User: A tryptophan stands out at one end of the binding site on this target, a CopZ zinc binding domain-containing protein from Pseudomonadota. How does my 63-residue minibinder meet it?

Target: MECSEVSARTIAHHIRDAWKWVGKAGRYFFCDDPECDVVYFGDDGTLILKSQLRTQVGAKEAFDDFLVCYCFGVTKTDALSDPGIRNFVMTQTKLGLCACDTSNPSGRCCLKDFPGKRKTE

Starting binder: SEEKRRIIQRLIKEIKKIEREARDLFEIAKKAGDQKEAKFYDDILQNKIHPIRERLRRLLRNL

A model of the two together, with the target as the first chain:
């Protein structure tokens, strides 16, 4: 299981009652395991579950109508059916119009979350 | 319609700037322990700024 580091600023964007939450861990990590309810964990043992978030995290869901790009509202279904949508998102990101560092629960560029394209279909 | 696209892109940049400032105020209130003030800024972010940003981005996507 690979876990990417995420900032407390990103977590505060997605946690319920963010005004009450004070991030005390030195480092936080995003867990993308779909079989696990933990979305974030800290180096101090802190766990933040998907039930504690106000964002529905696509990595934890099996349905195609969850978001892969939170900034532009692109679902997995959109990404699979619209051949131009990846390039649209990439163009806007290069122009500084995306905010994946906060809008994406993982804090990473959403382009990495687009489904591998197929060569068929 | 290139003019419309450029205007919408500019509006998105401006709303991101406003969001950053509101988030700075949110963080200041949190560090000061003022939960009521922090909640106010979180409400502004979640219920005003983010929906406008999202709508502008959808408009751009649909051009």
């Amino acid at each position: 299981m690979e876990c990417s580091e995420v900032s407390a600023r990103t977590i505060a964007h997605h946690i319920r009652d963010a005004w009450k939450w004070v991030g005390k861990a030195g480092r936080y990590f995003f867990c993308d395991d779909p079989e696990c309810d933990v979305v974030y964990f800290g180096d101090d043992g802190t766990l933040i579950l998907k039930s504690q978030l106000r964002t529905q995290v696509g990595a934890k869901e099996a349905f195609d109508d969850f978001l892969v790009c939170y900034c532009f509202g692109v679902t997995k279904t959109d990404a699979l059916s619209d051949p131009g949508i990846r390039n649209f998102v990439m163009t806007q990101t290069k122009l500084g119009l995306c905010a994946c560092d906060t809008s994406n629960p993982s804090g990473r560029c959403c382009l990495k979350d687009f489904p591998g394209k197929r060569k068929t279909e | 319609s290139e003019e419309k696209r450029r205007i919408i892109q500019r509006l998105i940049k401006e709303i991101k700037k406003i969001e950053r400032e509101a988030r700075d105020l949110f963080e200041i209130a949190k560090k000061a322990g003022d939960q009521k003030e922090a909640k106010f800024y979180d409400d502004i972010l979640q219920n005003k700024i983010h929906p406008i940003r999202e709508r502008l981005r959808r408009l751009l996507r649909n051009l």

Expert: Every structure and outcome here is computed, so the verdicts describe modelled interfaces that no experiment has checked. Both binder helices contact that tryptophan, target W19, through F26, K30, A38, K39 and D42. Farther along, the first helix covers target L97, while the second reaches target F72, D78 and F88.

User: What happens with I12→Q, R23→P and F26→Y in the binder?

Expert: This mutant ranks far lower than the start. Originally, I12 rests against target L97, R23 hydrogen-bonds to target H13, and F26 lies on target A18 and W19. The mutant has no reliable placement. Proline may disrupt the first helix, but its effect can't be separated from the others.

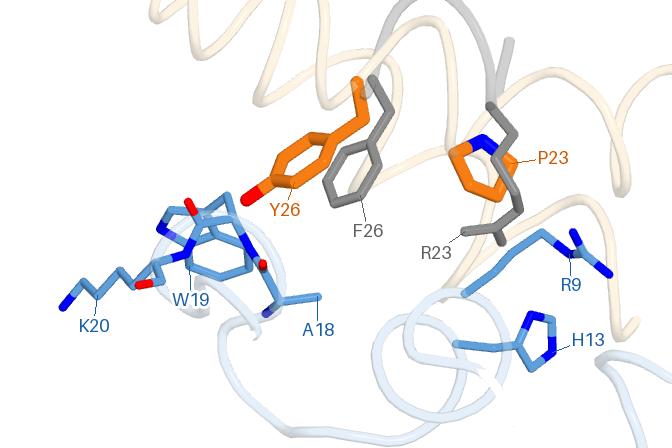
R23→P and F26→Y overlaid on the earlier pose near target H13, A18 and W19, with old side chains gray, new ones orange and target residues blue. Only one of the repeated predictions is pictured each time, with dashes for its possible hydrogen bonds; a bond that most other predictions lack is treated as absent in the text.

User: And R53→K with R57→K?

Expert: The predicted effect is strongly negative. On the second helix, R53 hydrogen-bonds to target S103, while R57 lies against target C71 and F72 and bonds to the target's L97 backbone. The lysines' contacts are uncertain, but keeping the positive charges is apparently not enough.

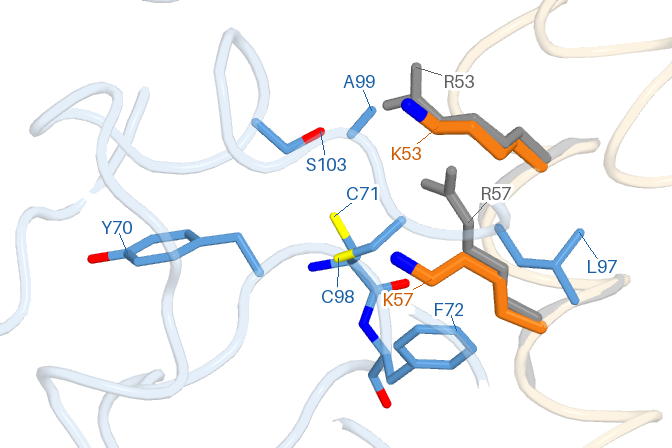
R53→K and R57→K on the earlier pose, near target C71, F72, L97 and S103.

User: What about I12→R alone?

Expert: It underperforms badly in silico, with no dependable bound arrangement. Isoleucine gives target L97 a compact hydrophobic partner, a role that a long, charged arginine probably fills poorly.

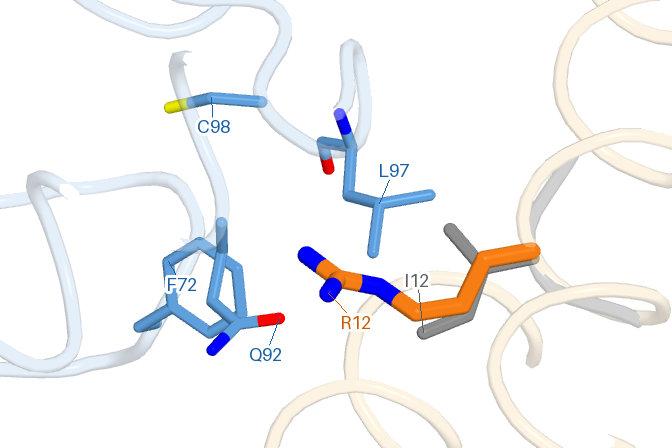
I12→R superimposed on the earlier pose, beside target F72, Q92 and L97.

User: How do F26→L, Q35→R and R57→Q fare together?

Expert: They are computed to be very unfavorable. The substitutions remove the aromatic ring beside target W19, add charge where Q35 grazes target W19 and K20, and shorten the side chain on target C71 and F72. The new complex is too uncertain to read, and no single substitution can be blamed.

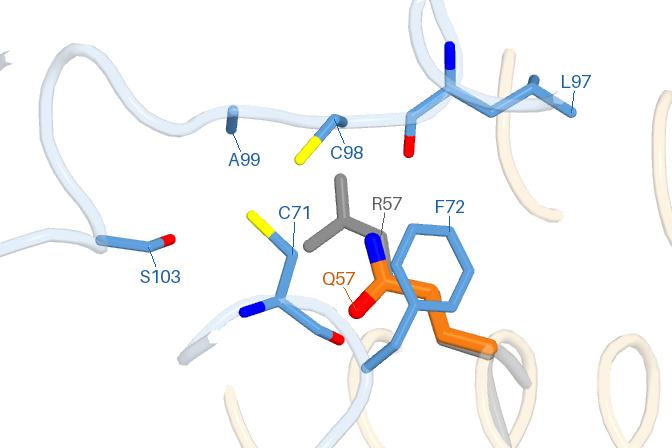
R57→Q placed on the earlier pose, among target C71, F72 and L97.

User: What does K13→R do?

Expert: The predicted effect is neutral, so the start remains the working design. Arginine keeps lysine's contact with target L97 and adds a hydrogen bond to the backbone of target L95. That bond may merely replace one with water.

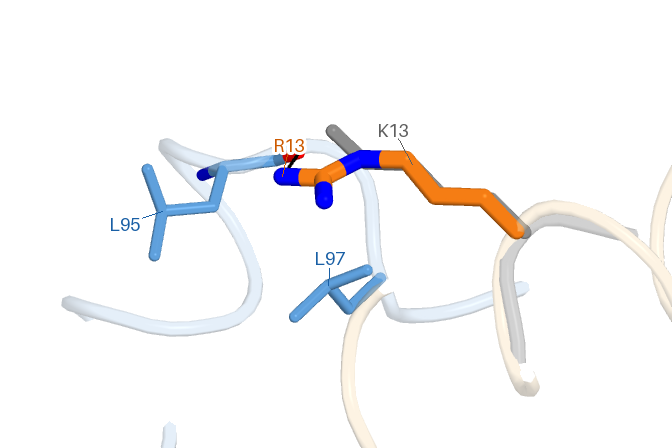
K13→R beside target L95 and L97.

User: And R53→I?

Expert: It is expected to hurt greatly. Isoleucine's side chain cannot reproduce arginine's hydrogen bond to target S103, and the mutant finds no convincing position. This lone substitution suggests that the spot needs reach and polarity.

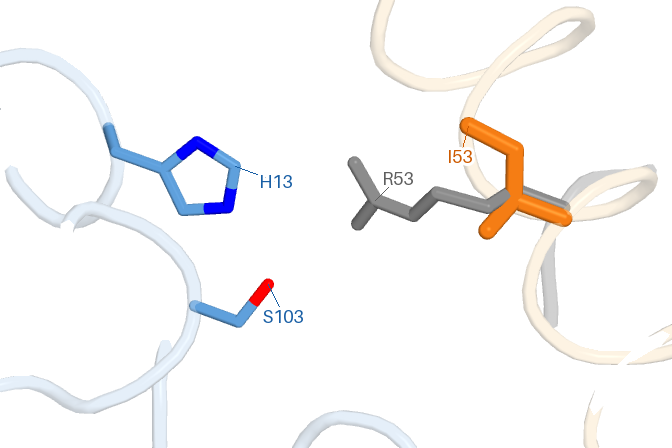
R53→I laid over the earlier pose, with target H13 and S103.

User: How about K39→R?

Expert: The mutant ranks lower. K39 lies against target W19, while the arginine version cannot be placed with confidence. Both side chains generally pair well with aromatic rings, so the contacts leave this unexplained.

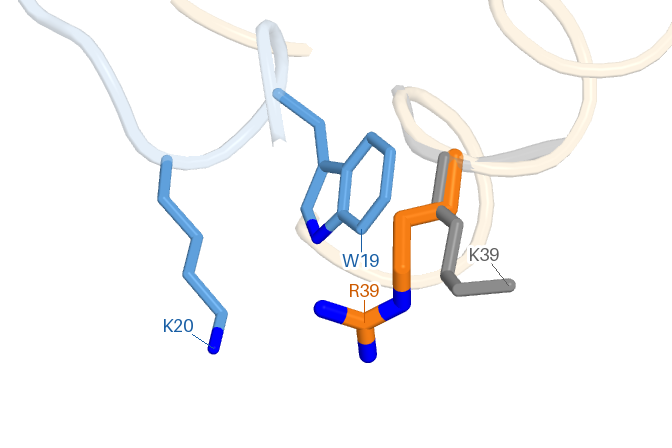
K39→R on the earlier pose, next to target W19 and K20.

User: What comes of D42→E with R61→L?

Expert: The pair underperforms severely in silico, leaving the binding geometry unresolved. D42 touches target W19 and forms a salt bridge with target R54. R61 pairs with target D78, bonds to the backbone of target F72 and G73, and leans on target I85 and F88. Leucine cannot make those polar interactions, though the longer acid at 42 could also contribute.

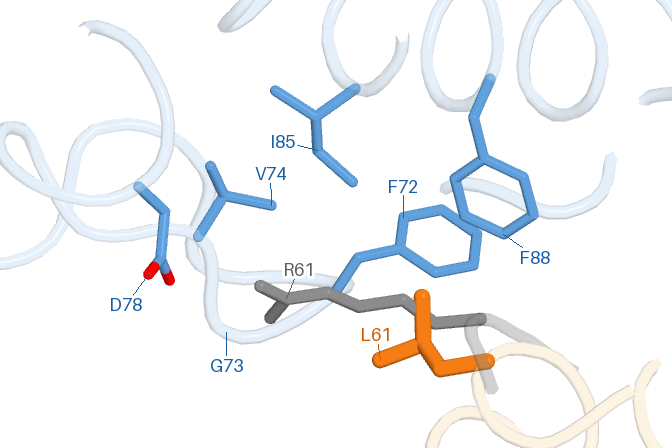
R61→L overlaid on the earlier pose, amid target F72, G73, D78, I85 and F88.

User: And D42→F with R61→Y?

Expert: This ranks far lower too, and no trustworthy pose emerges. Aromatic rings offer packing surface but cannot replace the salt bridges to target R54 and D78. Either loss might matter.

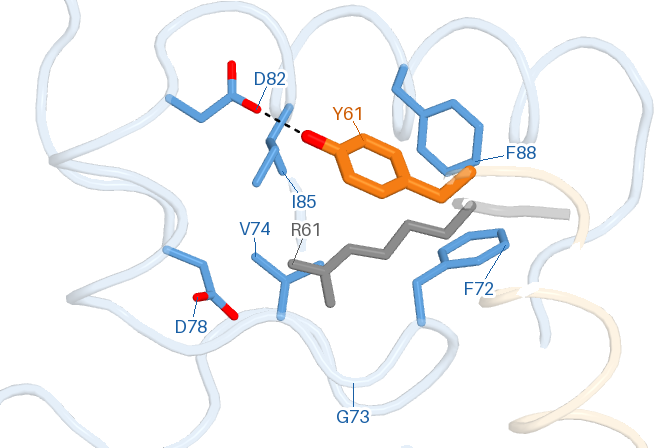
R61→Y with target F72, D78, I85 and F88.

User: What about R23→Y and E54→Y?

Expert: The mutant outperforms the start in silico and becomes the working design. Position 23 trades its hydrogen bond to target H13 for packing along target R9, A12 and H13. Y54 reaches target G73, whereas E54 had no steady partner, and binder R53 gains a bond to target T102. The rings plausibly cover more surface, though their separate contributions are unknown.

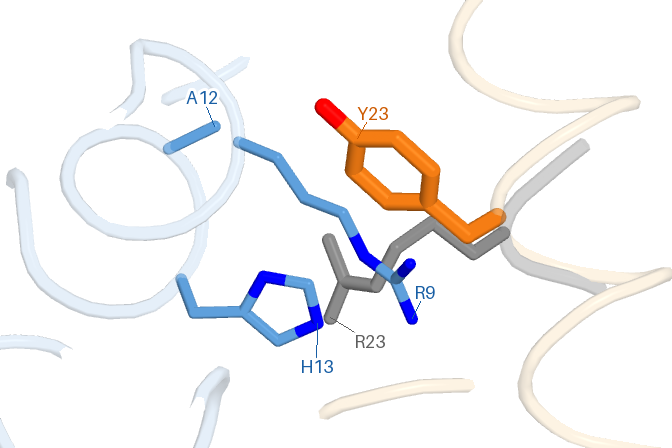
R23→Y alongside target R9, A12 and H13.

User: On that background, what do E19→L, A38→Q and K39→V do?

Expert: Their predicted effect is sharply negative. E19 only brushes target H13 and T102, while A38 and K39 sit against target W19. Glutamine might crowd that ring and valine suits helices poorly, but without a credible model of the complex these are guesses.

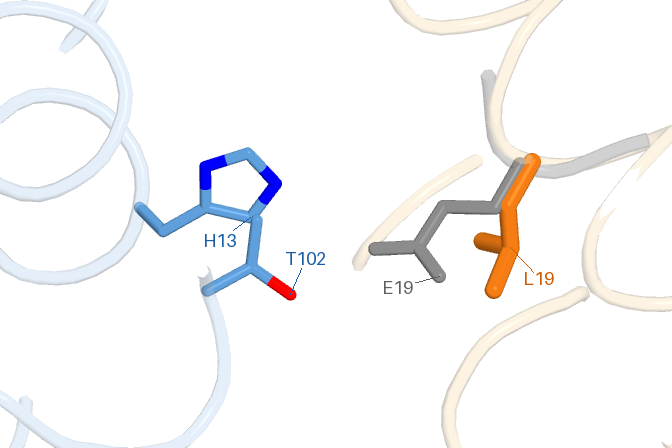
E19→L superimposed on the earlier pose, near target H13 and T102.

User: And R20→D, Q46→E and R57→Q?

Expert: This set is computed to be favorable, and all three join the working design. R20 put a positive charge near target R9, where D20 now forms a salt bridge. E46 keeps glutamine's packing against target R54 and adds a salt bridge to it. Q57 preserves arginine's contacts with target C71, F72 and the L97 backbone, so arginine is dispensable here.

Nearby, binder Y54 leaves target G73 to hydrogen-bond with target H13 and S103. Binder R53 exchanges its bond to target T102 for packing on target A99, and binder Y23 loses target H13. Better charge matching is a likely explanation, although no substitution is isolated.

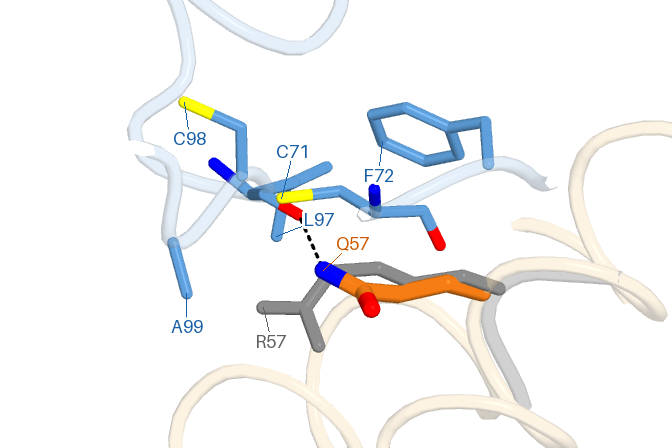
R57→Q beside target C71, F72 and L97.

User: How does Q35→L with Q57→I compare?

Expert: It ranks lower than the working design. L35 settles against target W19, which glutamine only skimmed. I57 retains target F72 but loses target C71 and the bond to the target's L97 backbone. Binder K16 also loses its backbone bonds to target G96 and C98. These losses may outweigh the gains, which include a salt bridge from binder E19 to target R9.

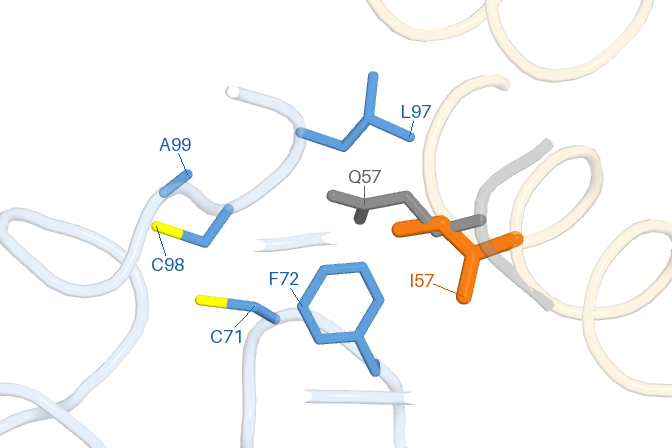
Q57→I near target C71, F72 and L97.

User: What about F26→N with Q57→Y?

Expert: Together they are expected to hurt. Y57 keeps glutamine's contacts and adds a bond to the backbone of target A99, but N26 hardly reaches target W19, where phenylalanine covered both it and target A18. That lost packing is a plausible cause, though binder R53 and R58 also lose their packing against target A99 and F72, respectively.

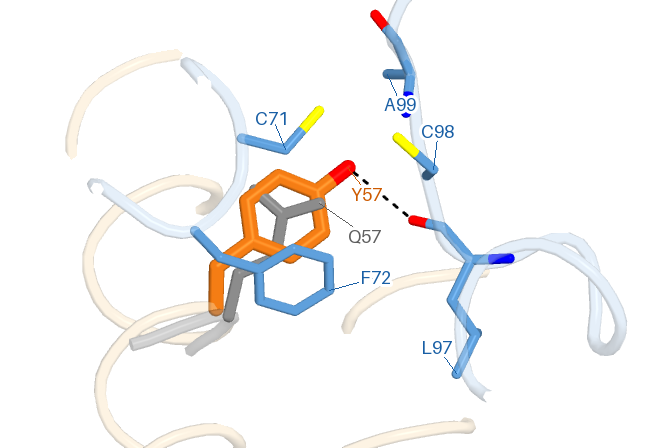
Q57→Y among target C71, F72, L97 and A99.

User: What does E2→R do?

Expert: Its predicted effect is positive, and the working design takes it on. Neither residue has a steady target contact from this spot at the start of the first helix. Elsewhere, binder Q35 gains packing on target W19 and binder R58 on target G73. A shift in overall charge could be involved, but direct contacts don't explain the result.

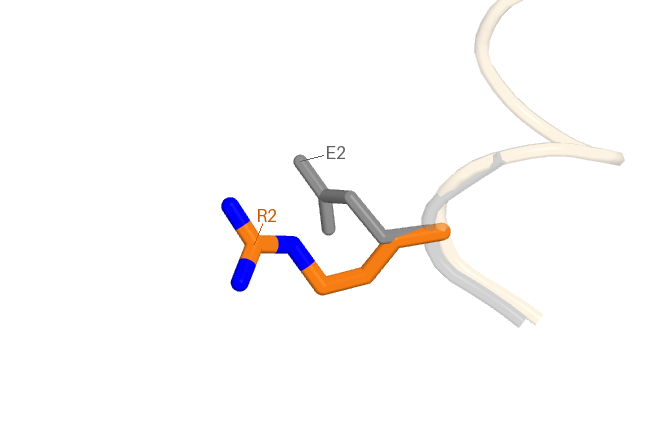
E2→R, with no target residue near enough to draw.

User: And K39→L?

Expert: It underperforms in silico. Leucine still touches target W19, but binder Q35 loses that contact, while binder E46 and H50 gain hydrogen bonds to target H13. Since arginine also ranks lower, lysine's particular shape and charge may suit this position.

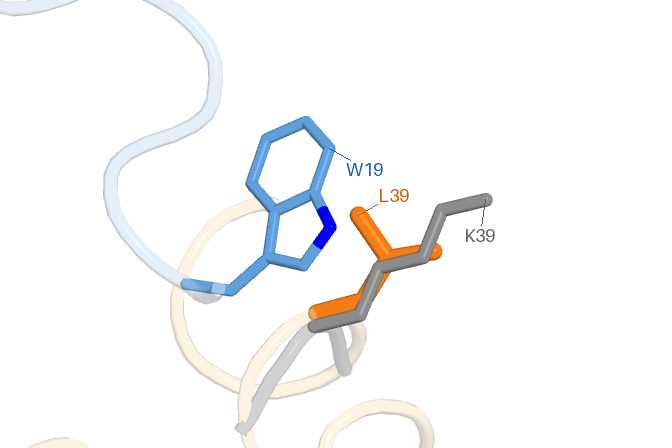
K39→L against target W19.

User: What happens with K16→W?

Expert: The substitution is computed to be unfavorable. Lysine hydrogen-bonds to the backbone of target G96 and C98. Tryptophan instead spreads over the target loop from G96 to A99, and binder R53 loses its contact with target A99. Binder K13 gains a backbone bond to target L95, but the loop seems to prefer lysine's amino group to added bulk.

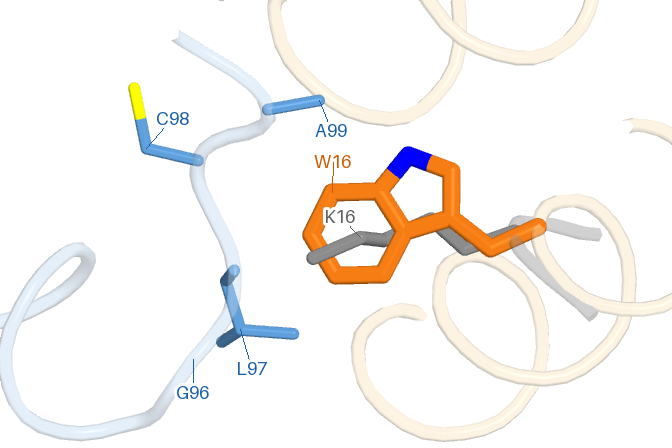
K16→W by target G96, L97, C98 and A99.

User: Which design comes out best overall?

Expert: The one carrying E2→R, R20→D, R23→Y, Q46→E, E54→Y and R57→Q. It ranks far higher than the start, and its interface is predicted with confidence.

Final binder: SREKRRIIQRLIKEIKKIEDEAYDLFEIAKKAGDQKEAKFYDDILENKIHPIRYRLQRLLRNL

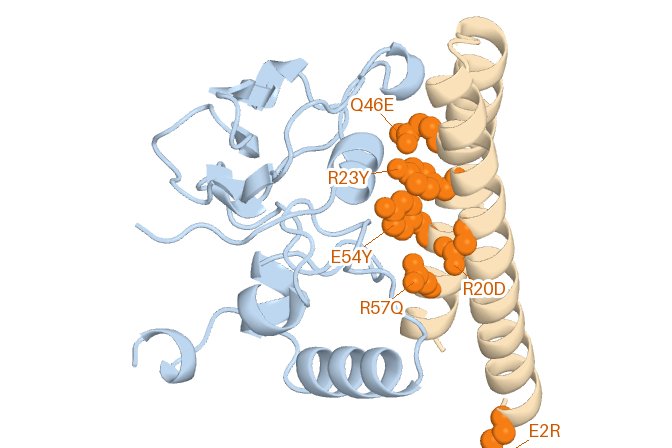
The final complex, with the target pale blue, the binder pale orange and side chains that differ from the start as orange spheres.

User: So what does this target want from a binder?

Expert: The predictions favor hydrophobic I12 against target L97, and F26, small A38 and K39 around target W19. They also favor complementary charges, with D20 facing target R9, D42 and E46 facing target R54, and R61 facing target D78. Along the target loop from G96 to S103, they prefer hydrogen-bonding side chains: binder K16, R53, Y54 and Q57. Binder Y23 adds packing on target R9, and R2 is favored without a steady contact.

The evidence is most direct for binder positions 2, 12, 16, 39 and 53, since the other preferences rest on combined substitutions. On these predictions, avoid arginine at 12, replacing K39, and trading the hydrogen bonds at 16 or 53 for hydrophobic bulk.